Variants of a helical minibinder against a KTSC domain-containing protein

The starting design was a 68-residue minibinder whose two helices lay across the strands of a KTSC domain-containing protein from Bacillota and reached a helical patch beside them. The structures and binding outcomes described here were computed, so they are plausible estimates and not measurements.

Target sequence: MKKIIGNLLYDTEKAEKIYSYRSKRKTGSFGAVNFYSWFDIDVYKTKKDNYFIYGCPSDEYKYSLKPFIEEFSEPEFKEILKKIDPDRYTEFGFDDIEEA

Starting design: NMMIDIVKFSLKVDFEYLQQLKDLKAYVERKFGKKGAKVVASLEQDIKEIRQDIAVLQGLLAMLEAMQ

Structure prediction before any mutation:
């Protein structure tokens, strides 16, 4: 999948998939009430060290959901790893965690 | 009953997420003990928030089912 954001082309076929996780994401609302669905998120890193995510609906939902590409960042990736996969944090070369 | 279906689906997603947060909290507590306290506190806040969202959706569902 390809997307242009600003003057940058994000292409899942030209970037390296470095991580995958499942995320609960907003799909709509009714008044103050939000609706959510599961997405399978792939984290990509480009040759220029830019991050982006590709998200795809993980459930068969009869009300059409579409894949997407969004800009992403190293700080956002660090926060996700700290919360959902702390054992692997250092595997990505992040060295800013101190032993207590 | 499209709105009822949408609310029921969103409740399913929220209950699955709640269970994942509980399982992850238990994992961090078991694996990291005191070293994981900051992560555990963050997960407890997430659990509190998702429980509030579930309560709102349950109230909406009850209202919609009473109307049919």
């Amino acid at each position: 999948m390809k997307k242009i954001i600003g003057n940058l082309l994000y292409d899942t076929e030209k970037a390296e998939k470095i991580y995958s996780y499942r995320s609960k994401r907003k799909t709509g609302s009714f008044g103050a009430v939000n609706f959510y669905s599961w997405f399978d998120i792939d984290v990509y890193k480009t040759k220029k060290d830019n991050y982006f995510i590709y998200g795809c609906p993980s459930d068969e939902y009869k009300y059409s959901l579409k894949p997407f590409i969004e800009e992403f960042s190293e700080p956002e990736f660090k926060e996700i790893l700290k919360k959902i996969d702390p054992d692997r944090y250092t595997e990505f070369g992040f060295d800013d965690i101190e032993e207590a | 009953n499209m709105m009822i279906d949408i609310v029921k689906f969103s409740l399913k997603v929220d209950f699955e997420y709640l269970q994942q947060l509980k399982d992850l909290k238990a994992y961090v507590e078991r694996k990291f003990g005191k070293k994981g306290a900051k992560v555990v506190a963050s997960l407890e806040q997430d659990i509190k928030e998702i429980r509030q969202d579930i309560a709102v959706l349950q109230g909406l569902l009850a209202m919609l089912e009473a109307m049919q």

Helix 1 supplied most of the interface. Its M2, M3, I6, V7 and F9 rested among the target's aromatic F30, F35, Y61 and Y63, while V13, E16 and Y17 gathered around target W38. Binder D5, D14 and D46 formed salt bridges with target K62, K24 and K83, respectively, and the end of helix 2 covered target V33.

The first step, D5Q+V13K, was predicted to bind worse than the start. Binder D5 had paired with target K62, and V13 had nestled among target K24, Y36, S37 and W38. The variant could not be placed reliably, but removing a charge pair and bringing a lysine near target K24 were both plausible costs.

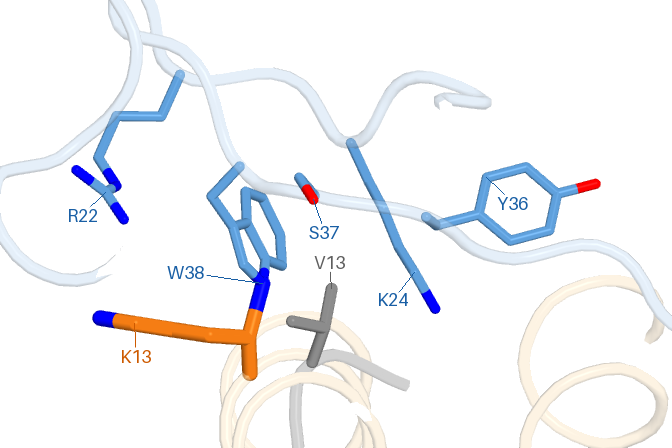
V13K near target K24, Y36 and W38, with the old side chain in gray, the new one in orange and target residues in blue. In every panel, a dashed line is a polar contact in that particular model; the description keeps to bonds found in a majority of the models.

F32L+D46T was also expected to be a weaker binder. Binder F32 had leaned on target P86, and D46 had paired with target K83. Threonine cannot keep that salt bridge, although the variant's position was too uncertain to show what either new residue did.

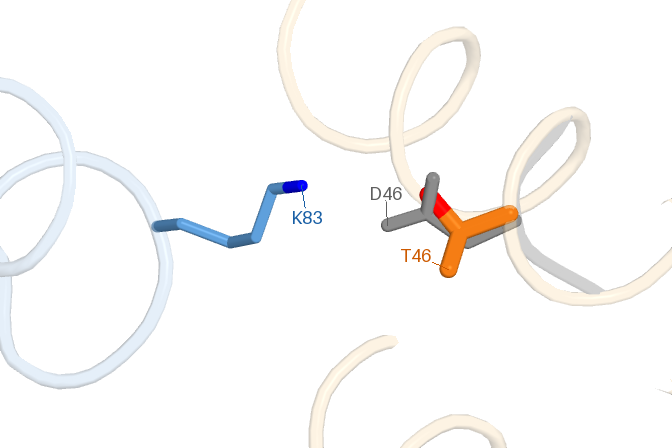
D46T beside target K83, with the variant laid onto the earlier design's pose.

V39Q+D46W was predicted to be damaging. Binder V39 had only grazed target K82, whereas replacing D46 again removed the acid facing target K83. No trustworthy complex emerged. Losing that acid was common to this step and the previous one, which suggested that it mattered without isolating it.

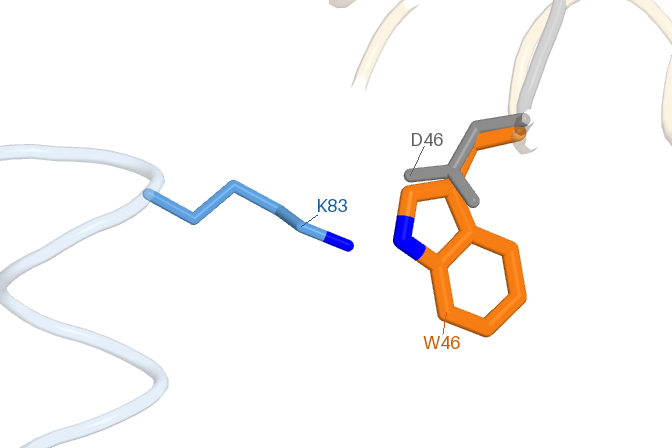
D46W and target K83, with the variant superimposed on the earlier design's pose.

With V13W+Y17L, the design was predicted to bind worse. Both original residues had touched target K24 and W38. The new contacts could not be established, but tryptophan may have been too large for the space that valine filled.

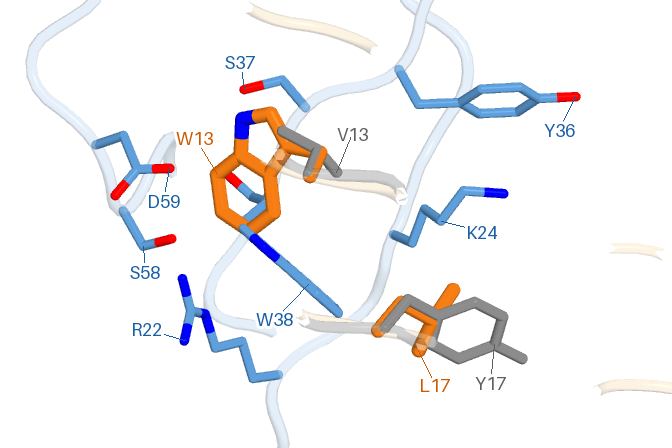
V13W+Y17L near target K24, Y36 and W38, with the variant overlaid on the earlier design's pose.

The next step, M3V+K31N, was expected to give a weaker binder. Binder M3 had lain against target F30 and F35, while K31 had hardly reached target D87. Valine may have been too short to reach both rings, though there was no dependable arrangement to confirm it.

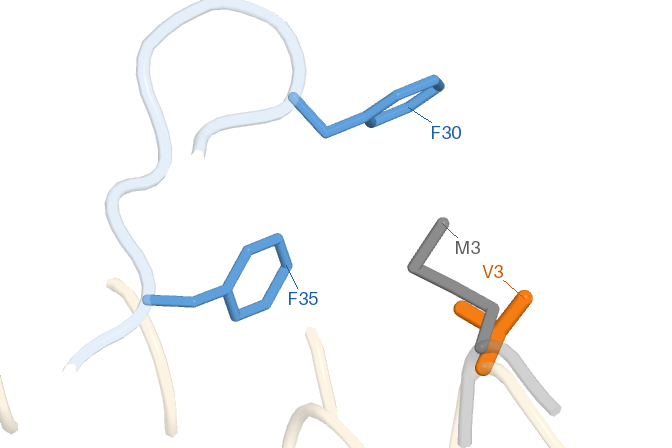
M3V beside target F30 and F35.

K12N+V39Y was likewise predicted to be damaging, so the start remained the running best. Binder K12 and V39 had only brushed target D59 and K82, respectively. The variant's placement was uncertain, and such marginal contacts did not explain the result.

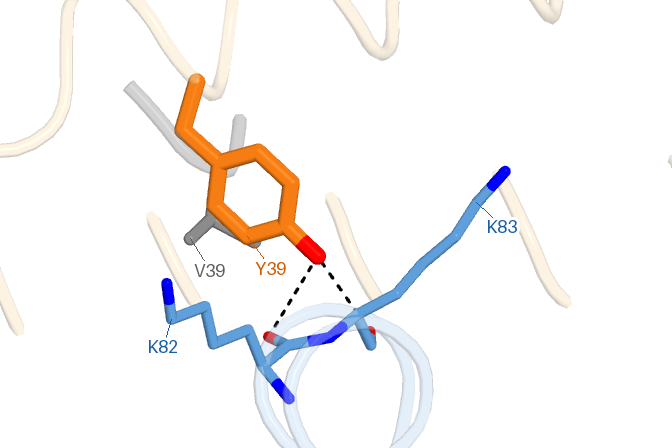
V39Y beside target K82 and K83.

F9H was predicted to bind better and became the running best. Phenylalanine had rested against target S37 and Y61. Histidine kept the contact with Y61 and added a hydrogen bond to S37. As the only replacement, it could take the credit, probably because a polar ring suited a site offering both an aromatic neighbour and a hydroxyl group.

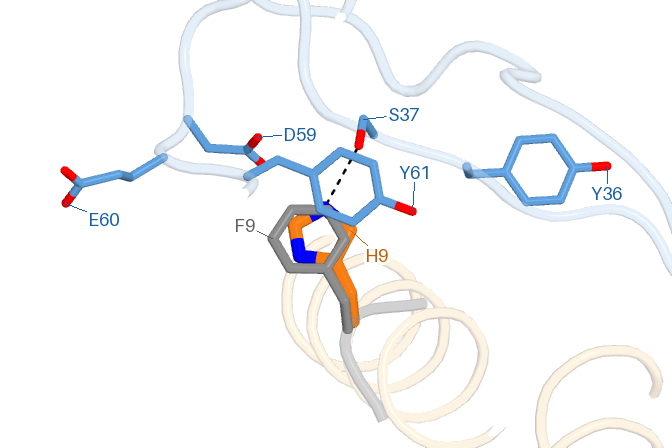
F9H among target S37, D59 and Y61.

Added to that design, D14N+V56D was predicted to be advantageous, and both replacements were carried forward. At binder position 14, the salt bridge to target K24 became a hydrogen bond, and the asparagine also met target Y36. At position 56, aspartate largely gave up valine's contact with target V33. Elsewhere, binder D53 gained packing and a hydrogen bond with target Y36, and binder L60 reached target F30. Helix 2 may thus have settled more favorably, through either replacement or both.

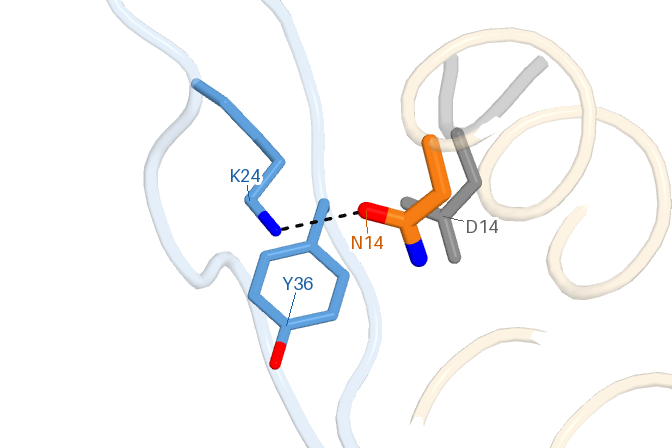
D14N beside target K24 and Y36.

K31F was predicted to be tolerated, with no clear gain, and was not kept. In the running best, binder K31 formed a salt bridge with target D87, whereas phenylalanine found no lasting partner. That charge pair therefore appeared dispensable.

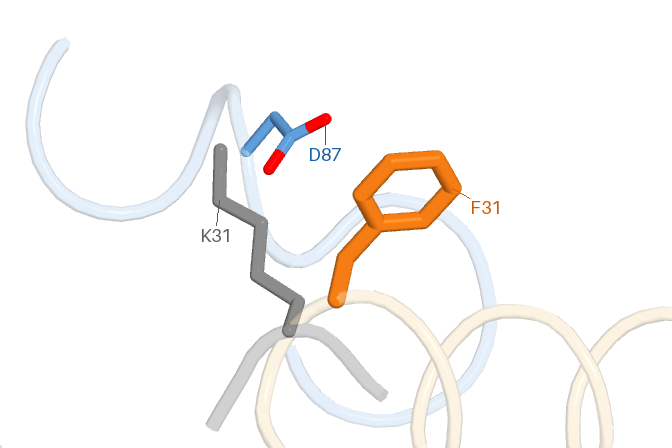
K31F near target D87.

N14W+L60V was expected to be a far weaker binder. Binder N14 had engaged target K24 and Y36, and L60 had covered target F30, V33 and F35. No reliable binding geometry was found. Tryptophan could have crowded a compact polar site, and the shorter valine could have left the hydrophobic patch underfilled.

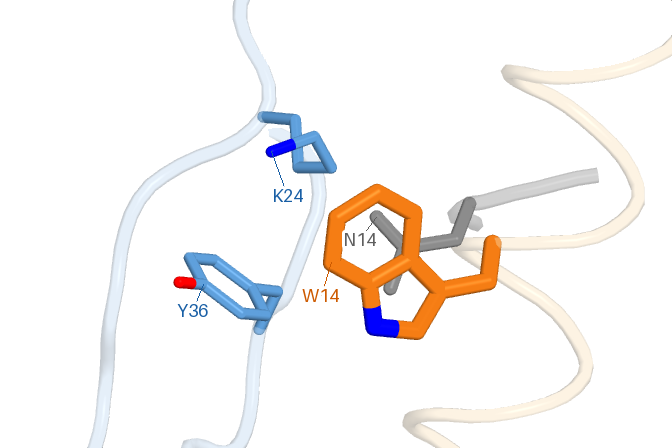
N14W beside target K24 and Y36.

M2W+E16V, too, was predicted to bind much worse. Binder M2 had touched target Y63, and E16 had both lain against target W38 and hydrogen-bonded to it. Valine's side chain cannot accept a hydrogen bond from an indole, and extra bulk at position 2 might also have interfered, but the variant's position was left unresolved.

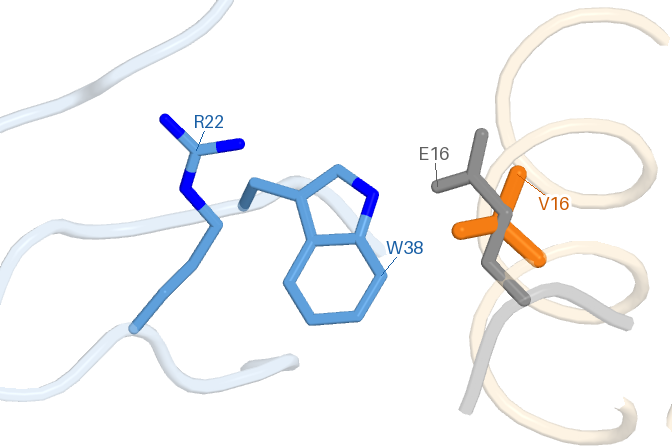
E16V near target R22 and W38.

I6Y+K35W was predicted to be damaging and was set aside. At binder position 6, tyrosine kept isoleucine's contact with target F35 but exchanged target Y63 for Y61. Binder M2 also lost target Y63, and binder H9 shifted its packing from target S37 to D59 and E60. Binder W35 reached target E99 and A100, where lysine had made no stable contact. The rearrangement along helix 1 may have outweighed that added surface.

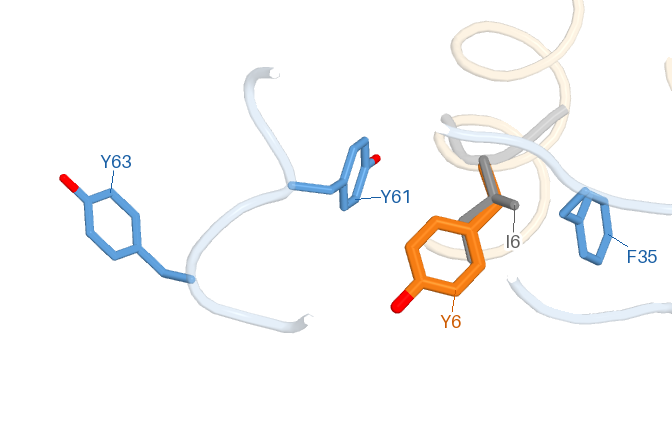
I6Y among target F35, Y61 and Y63.

V28Q+F32Y was predicted to bind far better and became the running best. Binder V28 had lacked a steady partner, but glutamine reached the backbone of target K82 with a hydrogen bond. Binder F32 had by then only skimmed target P86, whereas tyrosine sat against it and hydrogen-bonded to target D87. Binder V39 and S42 also engaged target K83, and binder D56 met target V33. Longer side chains with polar tips seemed to secure this end of the binder to the target's helical patch.

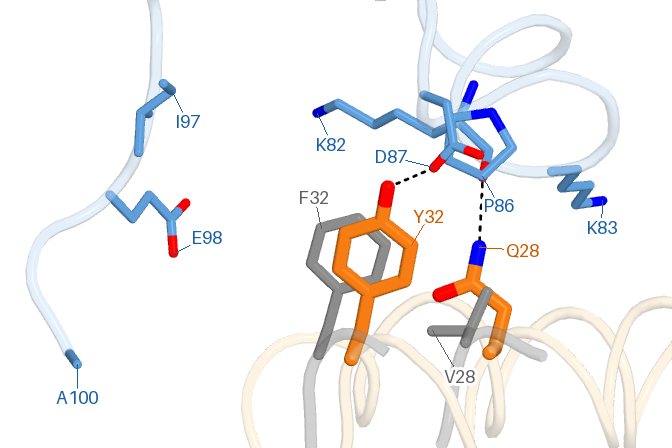
V28Q+F32Y near target K82, K83, P86 and D87.

Y32F+I50L was expected to bind about as well, and the running best stayed unchanged. Phenylalanine retained the contact with target P86 but lost the hydrogen bond to target D87, while either residue at binder position 50 scarcely met target K24. The tyrosine hydroxyl thus seemed optional, hinting that binder Q28 mattered more in the preceding step, although I50L prevented a clean comparison.

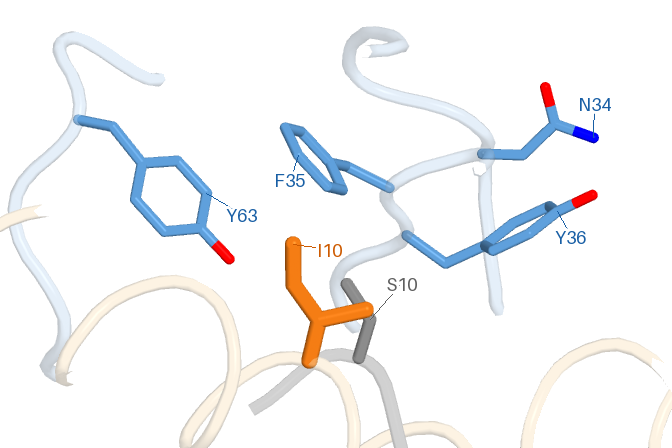
Y32F beside target P86 and D87.

I50T+D56G was expected to be a stronger binder, and both replacements were kept. Threonine, like isoleucine, only grazed target K24, and glycine lost most of the contact with target V33. Binder Q20 gained target W38, while binder M3 lost target F30 and binder N14 lost target Y36. These contacts did not readily explain the gain. Removing a charge beside hydrophobic target V33 might have helped, but that same aspartate had arrived in a favorable step.

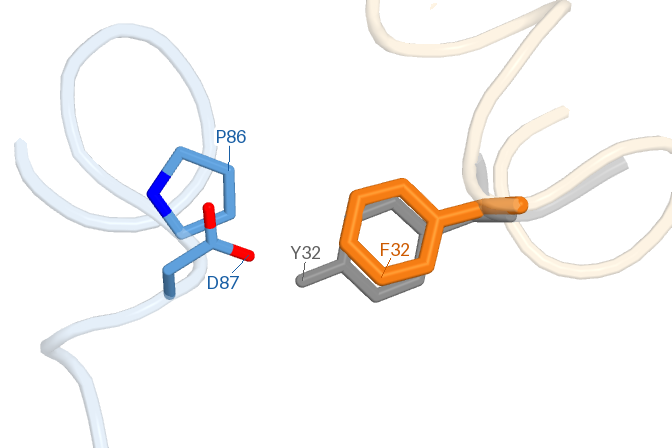
D56G beside target V33.

On its own, I6R was predicted to be tolerated, and it was not adopted. Arginine preserved isoleucine's contacts with target F35 and Y63, added target Y61 and hydrogen-bonded to the backbone of target T27. Its aliphatic stem apparently stood in for isoleucine, while the cost of confining a flexible, charged side chain may have cancelled the extra interactions.

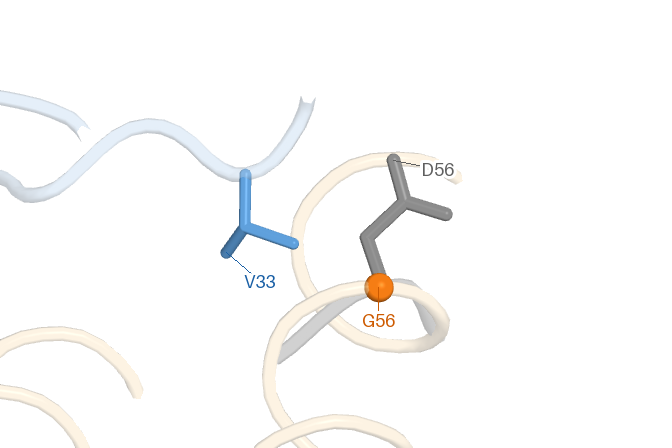
I6R among target T27, F35, Y61 and Y63.

I6F+D53W was predicted to bind worse and was dropped. As with tyrosine earlier, the ring at binder position 6 touched target F35 and Y61 and left Y63. Again binder M2 lost target Y63, and binder H9 lost its packing against target S37. Binder D53 had held a salt bridge with target K24 and a hydrogen bond with target Y36, whereas tryptophan offered only packing against target N34 and Y36. Binder L60 also lost target F35. Either the repeated shift or the missing polar bonds could have been responsible, despite new contacts with target F30 and E60.

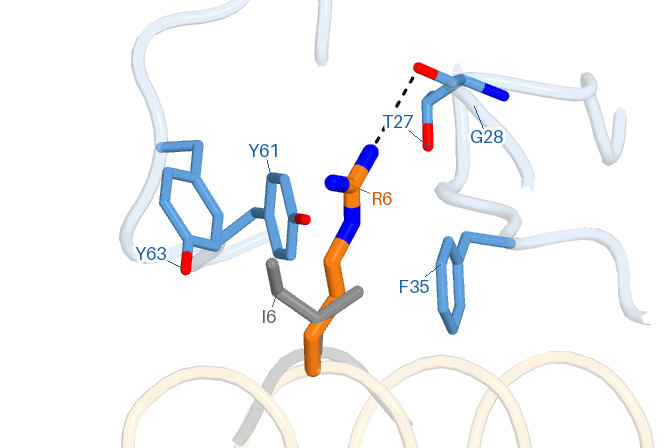
wait



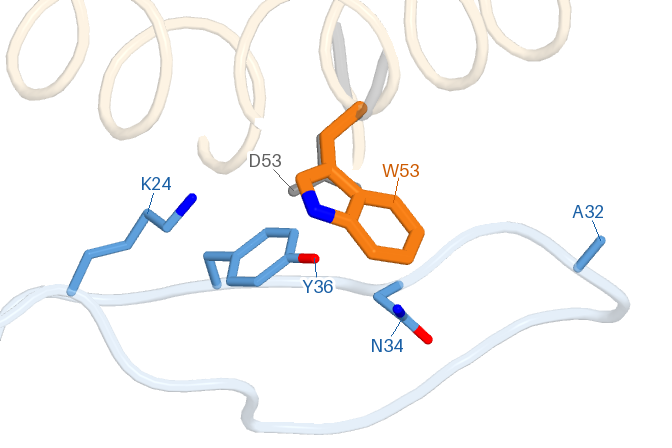
D53W near target K24, N34 and Y36.

Y17L+Q20F was predicted to make little difference and was not carried forward. Leucine maintained tyrosine's contacts with target K24 and W38, binder position 20 switched from target W38 to I84, and binder M3 regained target F30. Leucine's acceptability here suggested that V13W had been the larger problem in V13W+Y17L, though the surrounding sequence differed.

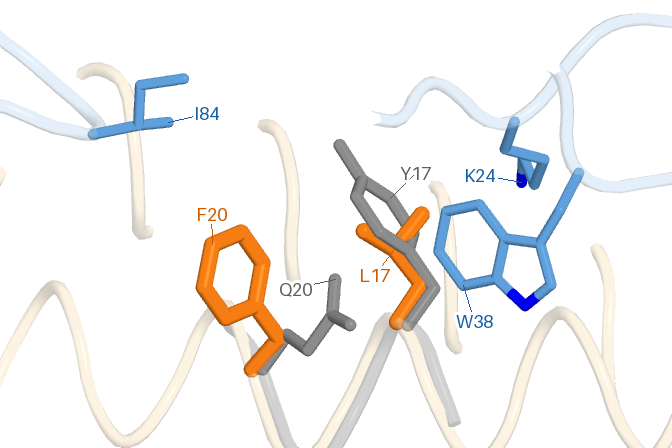
Y17L+Q20F near target K24, W38 and I84.

The best design overall carried F9H+D14N+V28Q+F32Y+I50T+V56G relative to the start. It was predicted to bind far better than the start, and its interface was modelled with confidence.

Final design: NMMIDIVKHSLKVNFEYLQQLKDLKAYQERKYGKKGAKVVASLEQDIKETRQDIAGLQGLLAMLEAMQ

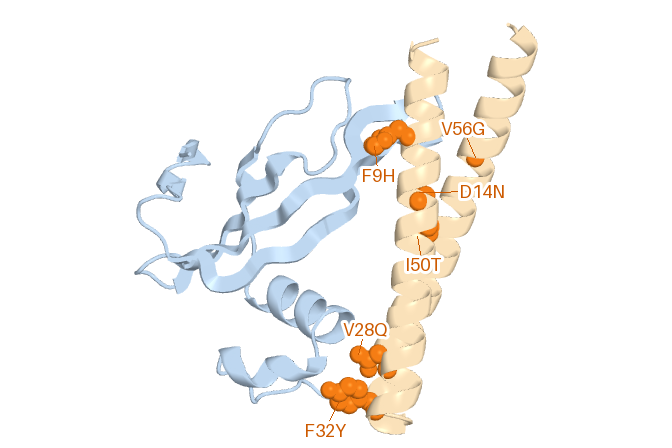
The whole final complex, with the target in pale blue, the binder in pale orange and side chains that differ from the start as orange spheres.

Against this target, the predictions favored hydrophobic side chains at binder positions 2, 3, 6, 7, 57 and 60 to cover target F30, V33, F35 and Y63, with arginine also acceptable at 6. Along the strands, they favored a compact V13 and a tyrosine or leucine at 17, surrounded by polar partners: binder H9 for target S37, S10 for the backbone of target Y36, E16 for target W38, and N14 and D53 for target K24. At the helical patch, the preferred combination was binder L24 on target I84, Q28 reaching the backbone of target K82, an aromatic ring at 32 on target P86, and an acid at 46 facing target K83.

The predictions disfavored designs with aromatic rings at binder position 6, bulkier residues at 10, 13 or 14, valine at 3 or 60, or loss of the acids at 16, 46 or 53. Each of these cautions came from paired replacements, so they were less certain than the predicted preference for histidine over phenylalanine at position 9.